Editing a nanobody against a copper chaperone

The starting design was a 121-residue nanobody that sat with its three binding loops (CDRs) and part of its framework against a copper chaperone from the Bacteroidota/Chlorobiota group. All structures and outcomes here were predicted by computation, and none was measured.

Target sequence: MRIALITAVAALLSLASGAQETAKQQPTLVTTTFTVYGNCGTCKKNIERPFKEMRGVEKATWDKKTKQFTITYDPSVLTERRIKEIIAEQGYDTDDVKASDEAYGKLPKCCRYRDGNSHDEH

Starting design: QVQLQESGGGLVQPGGSLRLSCAASGRTGSRNTMSWFRQAPGKEREFVATASSRSDIIFYADSVQGRFTVSRDNAKNTVYLQMNSLKPEDTAVYYCAIRVFEDGVPSQQYWGQGTQVTVSS

This is the structural model for those sequences.
Amino acid sequence: MRIALITAVAALLSLASGAQETAKQQPTLVTTTFTVYGNCGTCKKNIERPFKEMRGVEKATWDKKTKQFTITYDPSVLTERRIKEIIAEQGYDTDDVKASDEAYGKLPKCCRYRDGNSHDEH
Amino acid sequence: QVQLQESGGGLVQPGGSLRLSCAASGRTGSRNTMSWFRQAPGKEREFVATASSRSDIIFYADSVQGRFTVSRDNAKNTVYLQMNSLKPEDTAVYYCAIRVFEDGVPSQQYWGQGTQVTVSS
Repeated sequence: MRIALITAVAALLSLASGAQETAKQQPTLVTTTFTVYGNCGTCKKNIERPFKEMRGVEKATWDKKTKQFTITYDPSVLTERRIKEIIAEQGYDTDDVKASDEAYGKLPKCCRYRDGNSHDEH
Repeated sequence: QVQLQESGGGLVQPGGSLRLSCAASGRTGSRNTMSWFRQAPGKEREFVATASSRSDIIFYADSVQGRFTVSRDNAKNTVYLQMNSLKPEDTAVYYCAIRVFEDGVPSQQYWGQGTQVTVSS
């Protein structure tokens, strides 16, 4: 009888805890925009591809005319720095993280944005 | 925050030159990138040029490569755009932007109010 009352109170606290845990399951997403220095539609695909279906990323879009990369992500899973490092691994410079010469050198010729003569024909 | 003041816009004939300036004041941080964008009537805003505070990142849009030169004076937090061989399609409002970087914080971008460049006979 005394144990049953303690069990009933614990059950009520468990229900309240369940409601509180629901808030922990909804990530707080951040949206940020920064420049990624690509030049063509193939660059758009390459820049966006690592983030497609990536855990913690809701949306990632690069606009070739503005060169703006916009990403909505869970900051407990990714940082802006890590996002820029992932982009640099694809061969693309950002404002504050540069791709290695090796990663840049693997880009198709039409995507060689550092040369300044690349064309949107790609 | 950060305030941007553009100057140097105006009316010029095709083939002419203009030099735009943009001075940043306020909390510009230890690292930043200053950029030029433009927007013609009825068109999307487009990237023109950028220069980082460390001078290791300089880029141009293909449409202005070889005609425009971006440079900066870090002591004044000022970016310049030298525009040569201007064409009617360069007619737009030119915007200065600055992106400020701080470790552990998403970067923030600030915009100027714009300066009109008109290339017309």

Numbering ran sequentially along each chain, not by an antibody scheme. Binder F47, T50, I57 and F59 gathered around target Y37, while the framework lay along target K65 to Q68. CDR1 and CDR3 met the target's acidic D95 and D96, and CDR3 also reached target E80. Each mutant was made from the best design so far, the parent sequence.

The first mutant combined R31Y, D56Y, F59Y and R99L. Binder R31 had formed a salt bridge with target D96, D56 a backbone hydrogen bond to target K98, and F59 had rested on target Y37, D93 and Y113. Binder R99 had paired with target D95, touched target F34 and hydrogen-bonded to the backbone of target T33. Predicted affinity was severely compromised. No reliable pose emerged; losing the salt bridges may have mattered, but no single edit could be blamed.

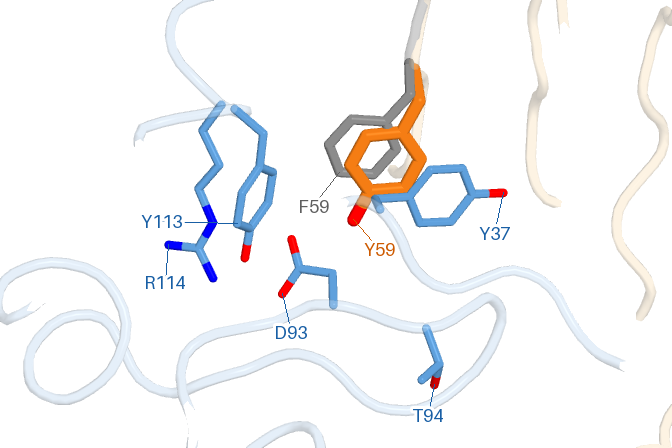
F59Y overlaid on the parent pose near target Y37, D93 and Y113, with the old side chain gray, the new one orange and target residues blue. Throughout, dashed lines are the polar contacts of just the one model drawn; the discussion ignores those that don't recur across predictions.

R99H changed only the CDR3 arginine that met target T33, F34 and D95. In predicted binding, the advantage went to the mutant, which became the parent sequence. Histidine kept the backbone bond and packing, and replaced the salt bridge with a hydrogen bond to target D95. Elsewhere, packing on target K98 and G116 was lost. A shorter polar residue perhaps fitted this site more easily.

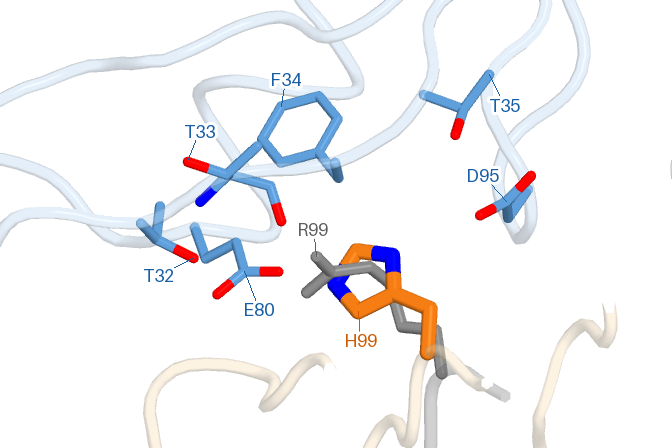
R99H beside target T33, F34 and D95.

Next came T33H with V105Y. Binder T33, in CDR1, had leaned on target D95, while V105, in CDR3, had no lasting contact. The mutant was predicted to engage the target far less strongly than the parent sequence did. It could not be placed with confidence, so crowding by the larger side chains remained a guess.

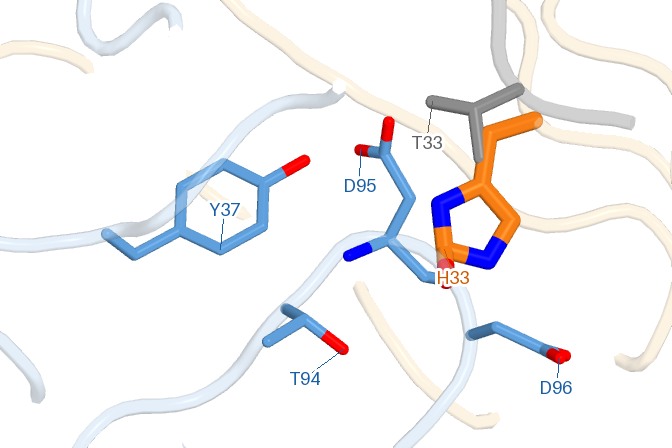
Binder T33H near target Y37, D95 and D96.

F101L and S107R both altered CDR3, where F101 had covered target D95 and D96, and S107 had hydrogen-bonded to target E80 through backbone and side chain. Computed affinity fell sharply, and no dependable pose was found. Arginine might have complemented target E80, but its bulk and the nearby positive charge of target K84 could have opposed it. The lost aromatic ring was another possible cause.

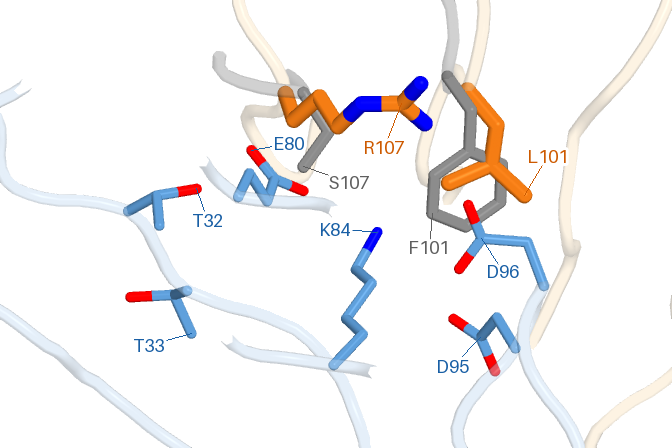
S107R and F101L overlaid on the parent pose near target E80, K84, D95 and D96.

T50V, I57L, H99K and V105N were tried together. In CDR2, T50 had hydrogen-bonded to target Y37, and I57 had touched target Y37 and D95. Binder H99 had met target T33, F34 and D95, while V105 had no steady partner. The binding prediction heavily favored the parent sequence. The mutant's placement was uncertain, although valine's inability to make the threonine's hydrogen bond offered one possible explanation.

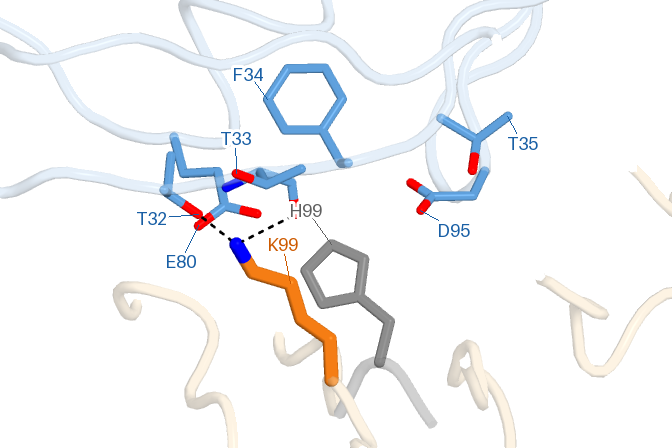
H99K near target T33, F34 and D95.

Another mutant joined T50V to D56L, F101Y and V105Y. Binder T50 had bonded to target Y37, D56 had touched target K98, and F101 had lain over target D95 and D96; V105 had no regular contact. This mutant was expected to bind far more weakly than the parent sequence. No trustworthy pose explained it. T50V and V105Y had each appeared in an earlier setback, but neither was isolated.

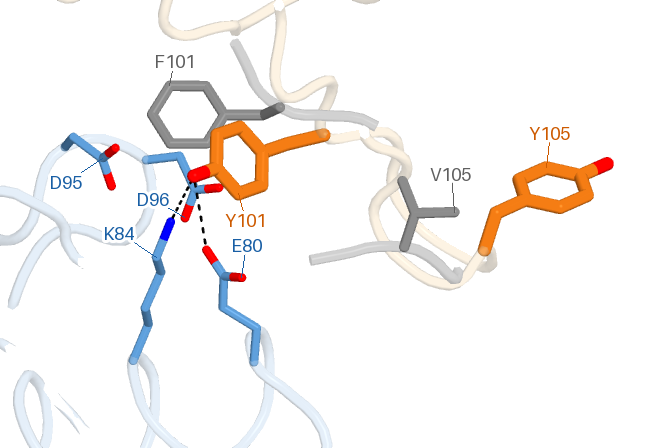
F101Y and V105Y with target E80, K84, D95 and D96.

F59P replaced the CDR2 ring that lay against target Y37 and Y113. Modelled affinity was badly compromised, and the complex had no well-defined arrangement. Proline probably sacrificed aromatic packing, and its constrained backbone may also have distorted the binder locally.

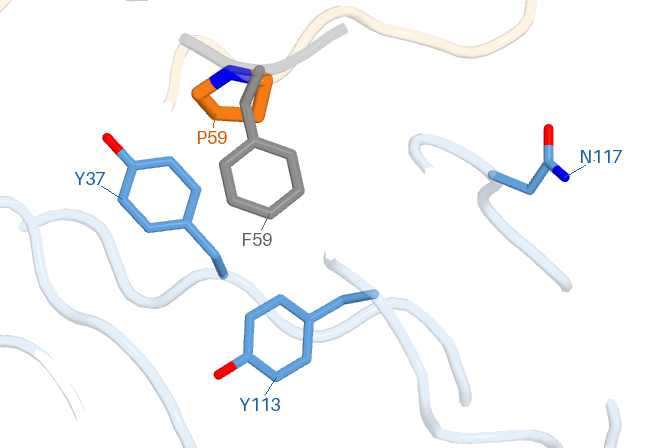
F59P near target Y37, Y113 and N117.

I57E and F59H changed the same patch, where both old residues had touched target Y37, with I57 also on target D95 and F59 on target Y113. The parent sequence held the advantage in predicted binding. The pose shifted, and neither new residue kept a steady contact. Glutamate plausibly suited the acidic surroundings poorly, and histidine offered less hydrophobic surface.

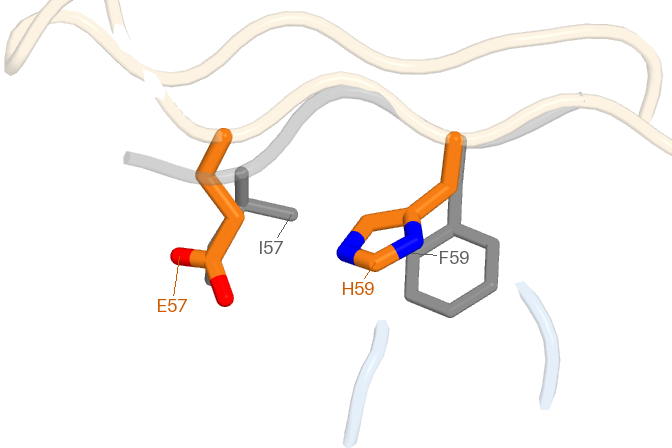
F59H and I57E, with the old binder overlaid on the mutant's pose.

F101H alone exchanged the ring lying over target D95 and D96. The mutant was predicted to engage the target about as strongly as the parent sequence did, and was not kept. Histidine rested on the same aspartates, suggesting that either ring could supply this packing.

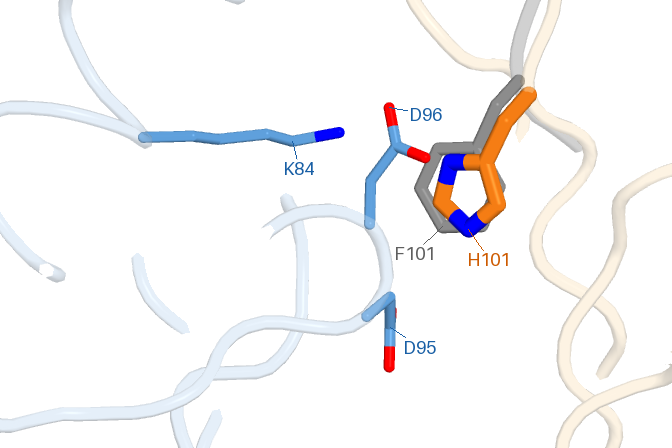
F101H beside target K84, D95 and D96.

H99N was then paired with F101H. Binder H99 had contacted target T33, F34 and D95, and F101 target D95 and D96. Predicted affinity improved, and both edits entered the parent sequence. Binder N99 kept only the bond to the backbone of target T33, while H101 retained its packing and added a hydrogen bond to target K84. Binder I57 regained target K98. Since F101H alone had tied, asparagine appeared to make the difference, at least alongside H101, perhaps by giving that ring room to settle.

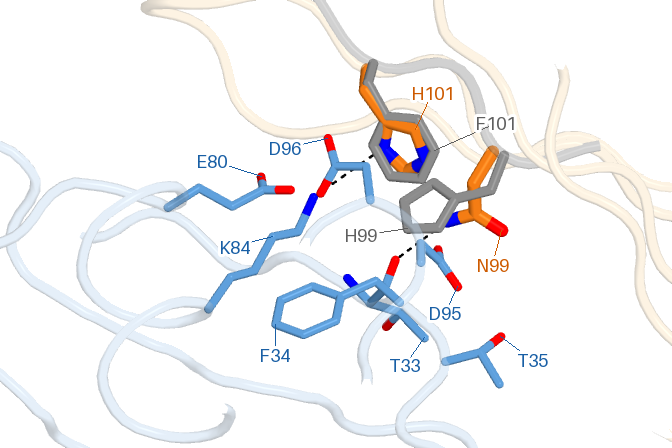
H99N and F101H among target T33, K84, D95 and D96.

S107A removed a hydroxyl that now hydrogen-bonded to target E80 and K84; the serine's backbone had bonded to target T32 and E80. Computed binding favored the parent sequence by a wide margin. Alanine retained only the backbone bond to target E80, and binder N99 switched from target T33 to D95. The hydroxyl seemed to be an important anchor for CDR3.

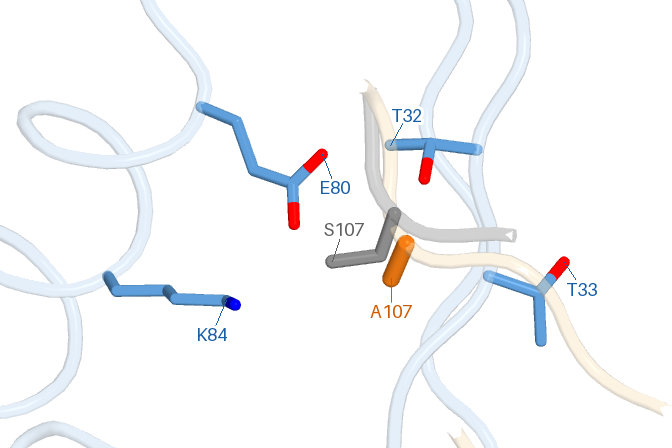
S107A beside target T32, E80 and K84.

R54N changed a CDR2 arginine with no persistent target contact. The mutant was expected to bind about as strongly as the parent sequence, which was retained. Asparagine found no partner either, which probably explained the tie.

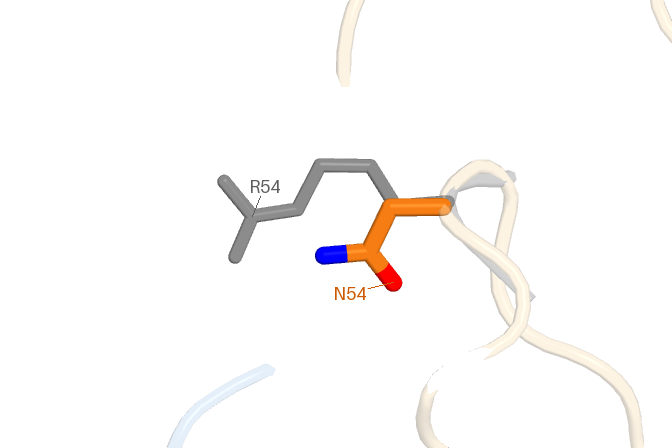
R54N, with no target residue near enough to draw.

R31G, T50D, F59Y and S107T came as a set. Binder R31 had paired with target D96, T50 had bonded to target Y37, F59 had touched target Y37, D93 and Y113, and S107 had bonded to target T32, E80 and K84. Modelled affinity improved, and the whole set was carried forward. Binder Y59 preserved the packing and added a hydrogen bond to target D93. Binder D50 still bonded to target Y37, and T107 to target E80 and K84, while G31 made no steady contact. Binder N99 and H101 gained bonds to target D95, although D56 and I57 lost contacts. The added hydrogen bonds may have outweighed the losses, but credit could not be divided.

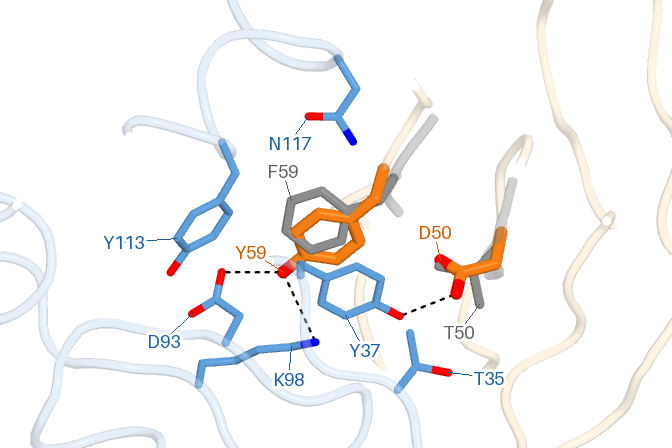
F59Y and T50D near target Y37, D93 and Y113.

I58V was combined with the reversal Y59F. The backbone of binder I58 had bonded to target N117, and Y59 had bonded to target D93 while resting on target Y37 and Y113. The predicted binding advantage stayed with the parent sequence. Valine had no stable contact, and phenylalanine kept the tyrosines but lost target D93. This supported a role for the hydroxyl, though I58V could also have contributed.

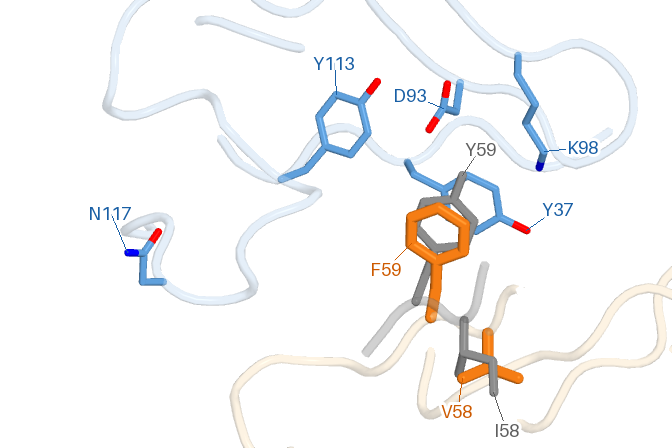
Y59F and I58V near target Y37, D93, Y113 and N117.

I58Y and T107Q altered the residues that had bonded to target N117 and to target E80 and K84, respectively. The mutant was predicted to engage the target less strongly than the parent sequence did. Binder Y58 made no lasting contact. Binder Q107 kept target K84 and reached target T33 and D95, but lost the side-chain bond to target E80. Binder N99 and H101 traded their bonds to target D95 for bonds to target T33 and D96. The longer glutamine may have disturbed its neighbors, although its effect was not separated from that of I58Y.

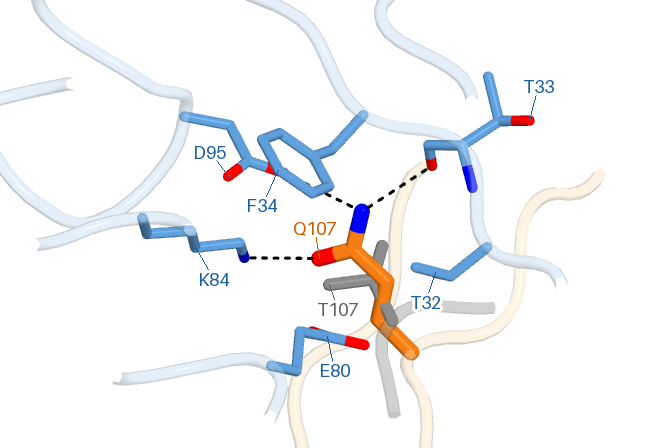
T107Q among target T33, E80, K84 and D95.

The best design carried R31G, T50D, F59Y, R99N, F101H and S107T. It was predicted to bind far better than the starting design, with a confidently modelled interface.

Final design: QVQLQESGGGLVQPGGSLRLSCAASGRTGSGNTMSWFRQAPGKEREFVADASSRSDIIYYADSVQGRFTVSRDNAKNTVYLQMNSLKPEDTAVYYCAINVHEDGVPTQQYWGQGTQVTVSS

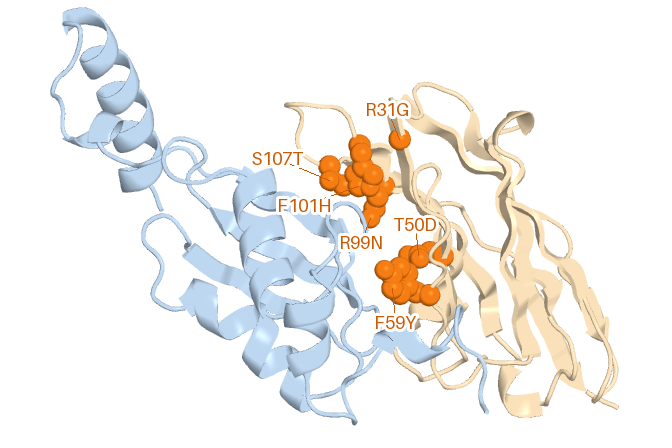
The final complex, with the target pale blue, the binder pale orange and side chains that differ from the start as orange spheres.

Overall, the predictions favored compact hydrogen-bonding residues against this target's acidic surface: asparagine at binder 99 together with histidine at 101 near target D95, and serine or threonine at 107 for target E80 and K84. They favored an aromatic ring at binder 59 against target Y37 and Y113, probably best as tyrosine reaching target D93. A hydrogen-bonding residue at binder 50 and framework F47 stayed against target Y37 in every parent sequence. The clearest things to avoid were removing the hydroxyl at binder 107 and placing proline at 59. Long side chains at 107 fared poorly in combinations, and arginine at 99 was outdone despite its salt bridge, suggesting that fit mattered more there than opposite charge.